User: The target is a DUF7674 family protein from Listeria: MELHYETINLTVDEIFPEINKYTKSSEQKKLSAELGDSPYFYFPALWMLLNLTLTEKDFNNTLRDRIFTFMEEMAISEDKRVVELVTVEMLEPIFGLDFETYQEVTKKFLLSHVKRFIKSKKSFLKSQIIYYDLINQLF

The starting design is a 75-residue minibinder: MKEKKDEKQAKKILKYFIFVFKDLLKLPNVNPDFLKIRILYKFEKRLKSMGFDEKTVEELDKEQFTILESIIKKL

Predicted structure:
């Protein structure tokens, strides 16, 4: 599937109708009125939806698999803005999962390109977490 | 002055930004401190891209940090 940054929100709405109660909420509309319809404010809803499929046993394995497949399609996109979007909004947050969920995701659900990305960035992102924790102590 | 108008707009953006992202902090399988840092970064990056000056961004970052910490303590 060819994915383009300018239309990615429409693609998500078509592929994942389950997301619409979050992306068409009054709060999202108010933020969009101030900032525009940025994918960077849209994709946290998709991440939240994925998280629900990982947390509740027997919730919706089909939806979970569809989301991980879409993440892989974004990661291999020729549009570098799409690759950056999925990296920031879907892949980096994987390092914030609790250990049991992280192990399950990295062992069972990541497809080849995303899996290589996660393995290559593991030590770097851990260092960034420590750095951000130090900054939090200064505030 | 322009600085006062920009600060008022930035506080409105902060209000709506918190509304959109606060529920991420309530997810049971995610470290809320990790998400807090990412939410702060996302807000800071957006305000800078809109041309807000560094002092305004720093003041609003501190306000957001306080609000997000309050939400986390209630979990």
């Amino acid at each position: 599937m060819e994915l383009h940054y300018e239309t990615i929100n429409l693609t998500v709405d078509e592929i994942f109708p389950e997301i619409n109660k979050y992306t068409k909420s009054s709060e999202q509309k108010k933020l969009s009125a101030e900032l525009g319809d940025s994918p960077y404010f849209y994709f946290p809803a998709l991440w939240m939806l994925l998280n629900l499929t990982l947390t509740e046993k027997d919730f919706n394995n089909t939806l979970r698999d569809r989301i991980f497949t879409f993440m892989e399609e974004m990661a291999i996109s020729e549009d570098k803005r799409v690759v950056e979007l999925v990296t920031v909004e879907m892949l980096e947050p994987i390092f914030g999962l609790d250990f049991e969920t992280y192990q399950e995701v990295t062992k069972k659900f990541l497809l080849s390109h995303v899996k290589r990305f996660i393995k290559s960035k593991k030590s770097f992102l851990k260092s960034q977490i420590i750095y951000y924790d130090l900054i939090n102590q200064l505030f | 002055m322009k600085e006062k108008k920009d600060e008022k707009q930035a506080k409105k953006i902060l209000k709506y930004f918190i509304f959109v992202f606060k529920d991420l902090l309530k997810l049971p399988n995610v470290n809320p401190d990790f998400l807090k840092i990412r939410i702060l970064y996302k807000f800071e990056k957006r305000l800078k891209s809109m041309g807000f000056d560094e002092k305004t961004v720093e003041e609003l970052d501190k306000e957001q940090f306080t609000i997000l910490e309050s939400i986390i303590k209630k979990l």

How does it sit?

Expert: Helix 1 lies along target L31, L35, F41 and M48, and the following loop reaches target G96 and D98. Helix 2 meets target E89, E92 and Y132, while helix 3 touches target N136. Every structure and binding outcome here is computed, not measured. Residues are the binder's unless marked as the target's.

User: Any binding penalty from F17→Y in the first trial?

Expert: None; it brings a large predicted gain and is kept. Both rings rest against target F41 from helix 1, tyrosine adding a hydroxyl. Elsewhere, K12 meets target L35, while N29 loses its hydrogen bonds to target N51 and D98. These contacts don't explain the size of the gain.

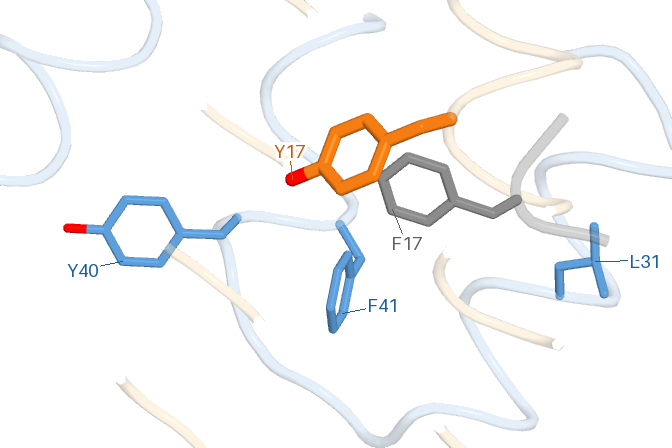
F17→Y near target L31, Y40 and F41, with the old side chain gray, the new one orange and target residues blue. Each close-up shows one of several predicted models, with close polar atoms joined by dashes; some don't hold up in repeat predictions, and the text doesn't count them.

User: How does binding shift, if at all, with R46→N?

Expert: It shifts downward in the prediction, so R46 stays. This helix 2 arginine lies against target Y40 and F41, whereas asparagine only grazes the latter. It is probably too short to cover those rings.

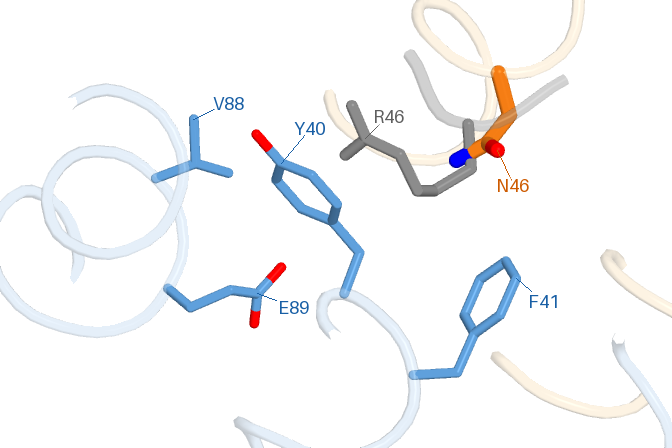
R46→N beside target Y40 and F41.

User: Good or bad for binding: F34→N + R38→N?

Expert: Good, by prediction, and both carry forward. In helix 2, position 34 trades packing against target F95 and G96 for a hydrogen bond to the backbone of target F95. Position 38 gives up a salt bridge to target E92 and a hydrogen bond to target V88's backbone, settling against target P93. Smaller polar residues may fit better here, though neither substitution can be credited alone.

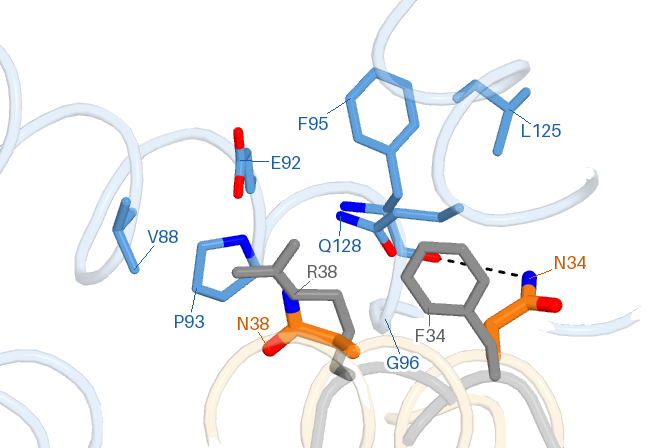
F34→N + R38→N among target V88, E92, P93, F95 and G96.

User: Does K42→E bind more tightly or more loosely than the best design so far?

Expert: Far more loosely, as modelled, and it is dropped. K42 in helix 2 touches target V88 and forms a salt bridge with target E89. The variant cannot be placed reliably, plausibly because glutamate repels this acidic patch.

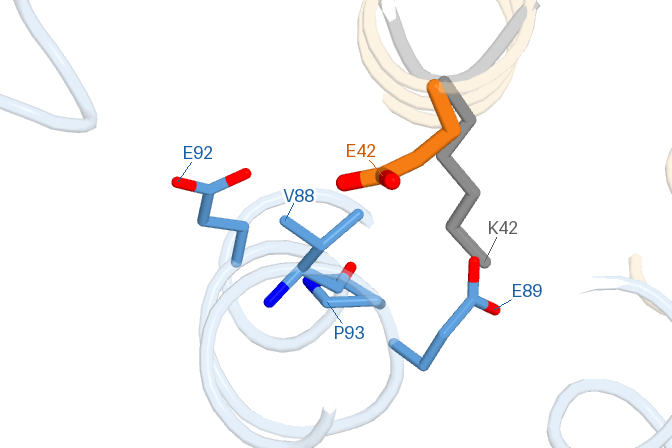
K42→E laid onto the earlier design's pose, near target V88, E89 and E92.

User: What verdict would you give N31→I + M50→Q?

Expert: Favorable; predicted binding goes up, making this the best design so far. Loop position 31 exchanges a backbone hydrogen bond with target G96 for packing against target D98. In helix 2, Q50 brushes target L35 and F41, where methionine has no steady partner. Q9 gains a hydrogen bond to target L35's backbone, and F19 and D23 meet target K24. Either substitution could be responsible.

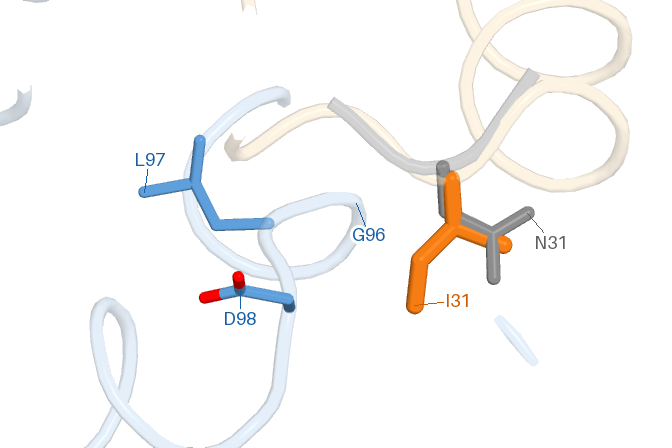
N31→I beside target G96, L97 and D98.

User: Any penalty from Y41→R?

Expert: Yes, a large predicted one, so Y41 stays. This helix 2 tyrosine rests on target F124 and Q128 and makes a backbone hydrogen bond to target Y132. With arginine no dependable pose emerges, leaving the cause uncertain.

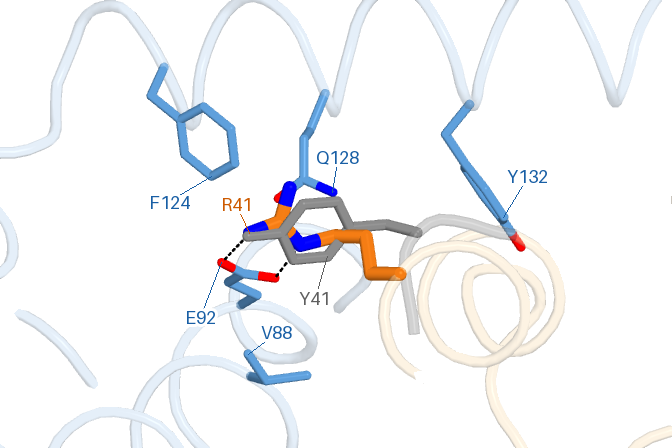
Y41→R near target E92, F124, Q128 and Y132.

User: Which way, if any, does binding move with V20→H + K45→A?

Expert: Sharply downward in the prediction; neither is kept. Position 20 in helix 1 still touches target P44, but alanine in helix 2 loses K45's salt bridge to target E84 and its packing against target V88. That loss may matter, but this trial cannot apportion blame.

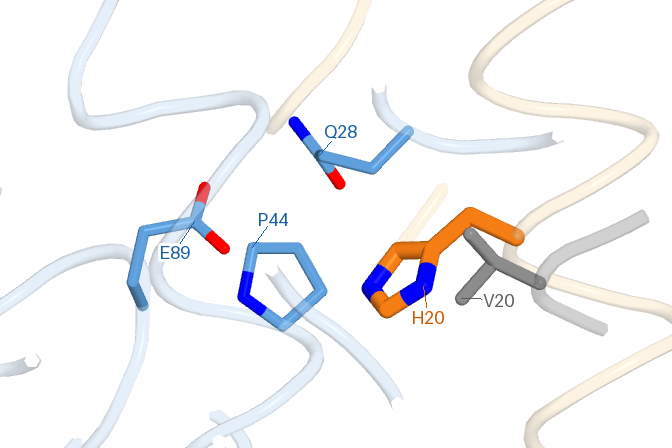
V20→H with target Q28, P44 and E89.

User: Is I37→R + K42→G good or bad for binding?

Expert: Very bad, by prediction, with no reliable pose, and both are discarded. I37 in helix 2 nestles among target L125, Q128, I129 and Y132. Arginine would bring charge into that largely hydrophobic patch, while glycine removes the lysine that pairs with target E89. Either could hurt.

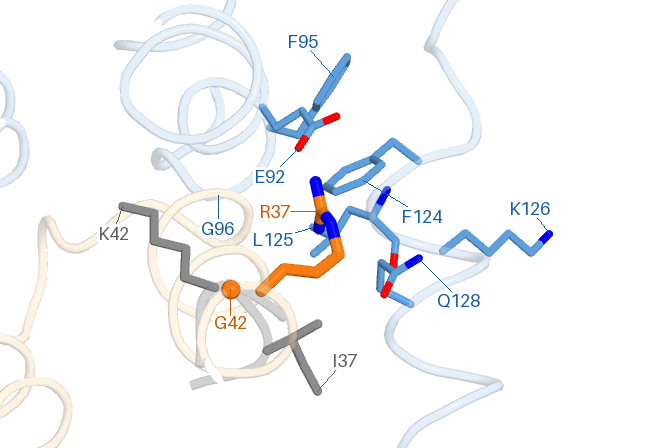
I37→R + K42→G laid onto the earlier design's pose, near target E92, L125 and Q128.

User: Tighter or looser with V20→H + S49→E?

Expert: Looser, as computed, so the design stays unchanged. Histidine again touches target P44, and position 49 in helix 2 has no lasting contact either way. Helix 1 loses contacts with target L35 and K24, suggesting that histidine disturbs its seating.

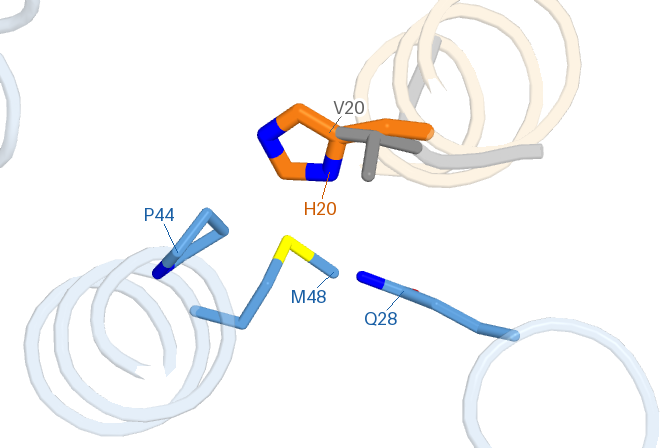
V20→H with target Q28, P44 and M48.

User: Your verdict on N38→K + F65→I?

Expert: Unfavorable; predicted binding falls steeply, and neither is kept. Both residues at 38 only skim the target around its E92 and L125. In helix 3, F65 lies against target N136 and L138, whereas isoleucine just grazes target I135 and N136. Losing the ring's broad surface may contribute, though its effect isn't isolated.

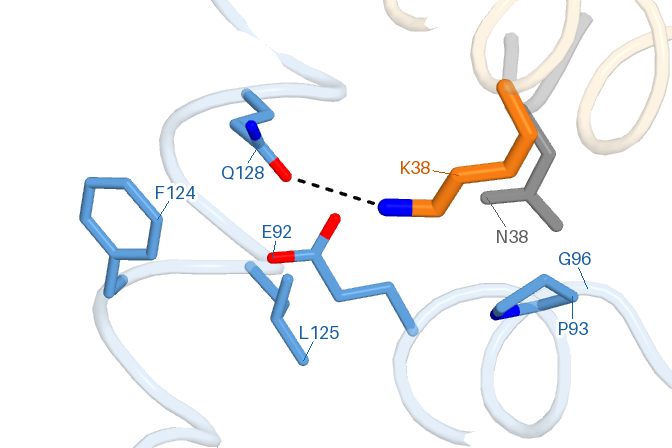
N38→K near target E92, L125 and Q128.

User: Does L27→V + I37→Q carry a binding penalty?

Expert: Yes, a heavy predicted one, so both are dropped. L27 in the loop rests on target M48 and N51, and I37 on the patch around target I129. The variant has no trustworthy pose; shortening one hydrophobic side chain and making the other polar may weaken both sites.

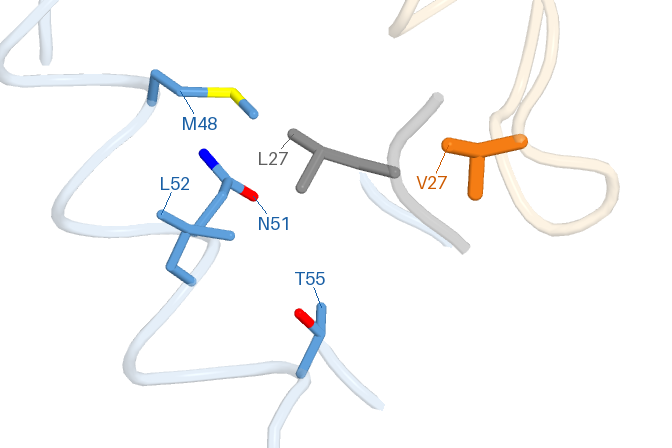
L27→V laid onto the earlier design's pose, beside target M48, N51, L52 and T55.

User: Does binding shift with E44→K + E58→M?

Expert: It shifts far downward in the prediction, and neither carries forward. E44 in helix 2 hydrogen-bonds to target Y131 and Y132. Lysine, unable to accept such bonds, finds no steady partner, and the binder changes position. Residue 58 in helix 3 has no stable target contact in either form, so E44→K is the likelier, though unproven, cause.

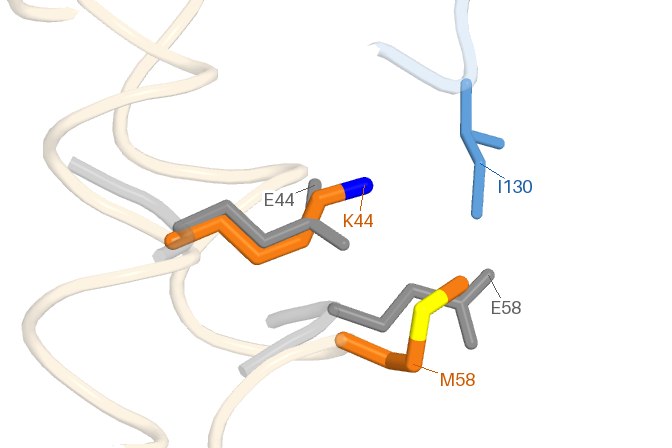
E44→K + E58→M with target I130, the old binder laid onto the new pose.

User: Good or bad: Q9→R + Y41→R?

Expert: Neither; predicted binding is about level, and the best design so far stands. R9 in helix 1 keeps the hydrogen bond to target L35's backbone and adds packing there. R41 retains tyrosine's partners, adding a salt bridge to target E92 and a hydrogen bond to target Q128. Since Y41→R alone fares far worse, Q9→R appears to compensate, though the contacts don't show how.

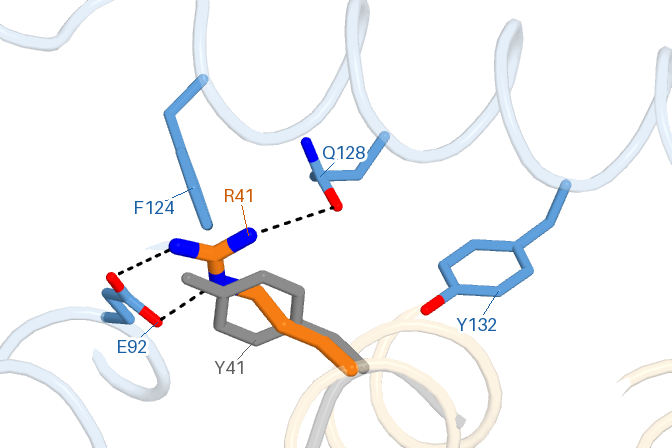
Y41→R among target E92, F124, Q128 and Y132.

User: Does V20→H alone bind more tightly or more loosely?

Expert: Much more loosely, as modelled, so V20 stays. Contact with target P44 persists, but Q9 releases target L35, and F19 and D23 stop packing against target K24. The bulkier, more polar ring probably unsettles helix 1. This could account for both earlier histidine trials, leaving the cost of K45→A unknown and the milder drop with S49→E unexplained.

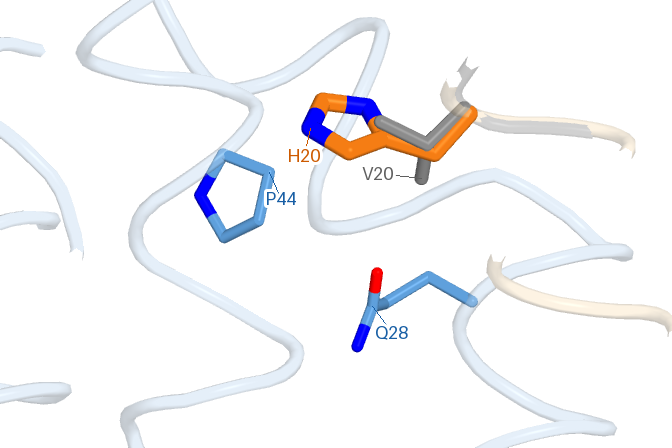
V20→H beside target Q28 and P44.

User: What is the verdict on Y17→E + Y41→I?

Expert: Unfavorable; computed binding drops a long way, and both tyrosines stay. E17 scarcely reaches target F41. I41 only brushes target E92 and Q128, losing tyrosine's contacts with target F124 and Y132. Lost aromatic packing at either site is a plausible cause.

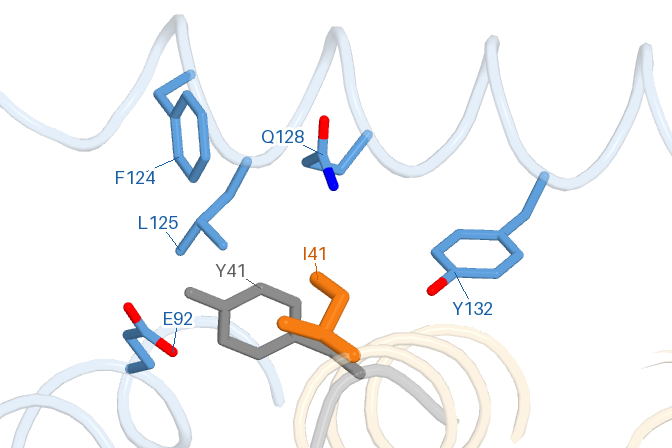
Y41→I near target E92, F124, Q128 and Y132.

User: Any penalty from K42→G alone?

Expert: Yes, a large predicted one, with no reliable pose, so K42 stays. Glycine cannot reach target V88 or pair with target E89, and may destabilize the helix. Glutamate also fares badly, suggesting that the lysine itself matters. This substitution could explain the I37→R + K42→G result by itself.

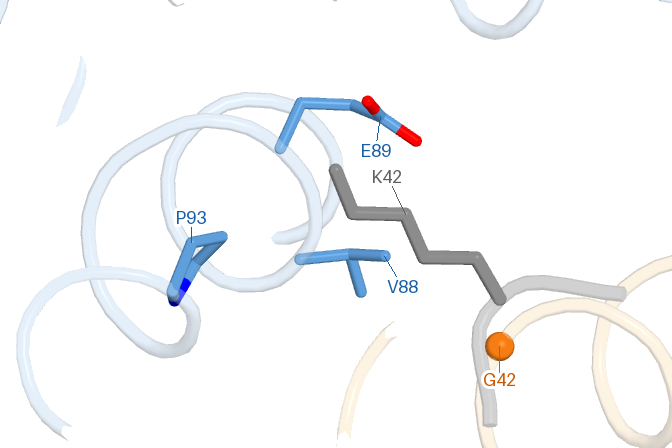
K42→G laid onto the earlier design's pose, near target V88, E89 and P93.

User: Which design is best overall?

Expert: The one carrying F17→Y + N31→I + F34→N + R38→N + M50→Q, predicted to bind far better than the start, with a confidently modelled interface: MKEKKDEKQAKKILKYYIFVFKDLLKLPNVIPDNLKINILYKFEKRLKSQGFDEKTVEELDKEQFTILESIIKKL

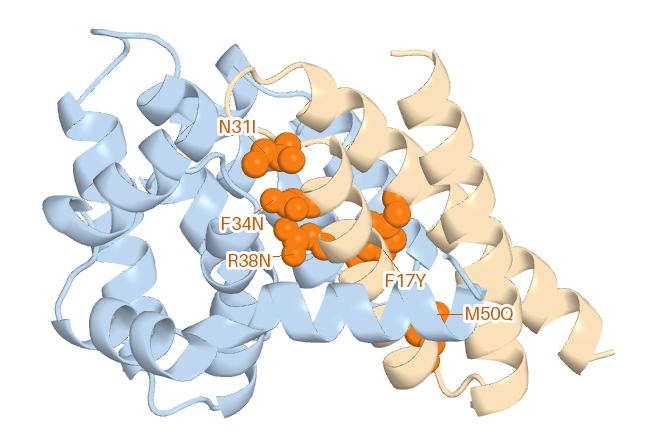
The final complex, with the target pale blue, the binder pale orange and side chains that differ from the start as orange spheres.

User: What does this target want from a binder?

Expert: Judging by single substitutions, the predictions favor tyrosine at 17 against target F41, compact valine at 20 against target P44, lysine at 42 paired with target E89, and long arginine at 46 across target Y40 and F41. Tyrosine suits 41, beside target F124, although arginine is tolerated together with R9.

Less certainly, paired substitutions favor hydrophobic L27 and I37, aromatic F65, and E44 bonding to target Y131 and Y132, along with N34 plus N38 and I31 plus Q50.

The predictions argue against histidine at 20, glutamate or glycine at 42, and shortening 46 to asparagine. They also favor judging each salt bridge separately: the one from R38 to target E92 appears expendable, while the one from K42 to target E89 looks worth preserving.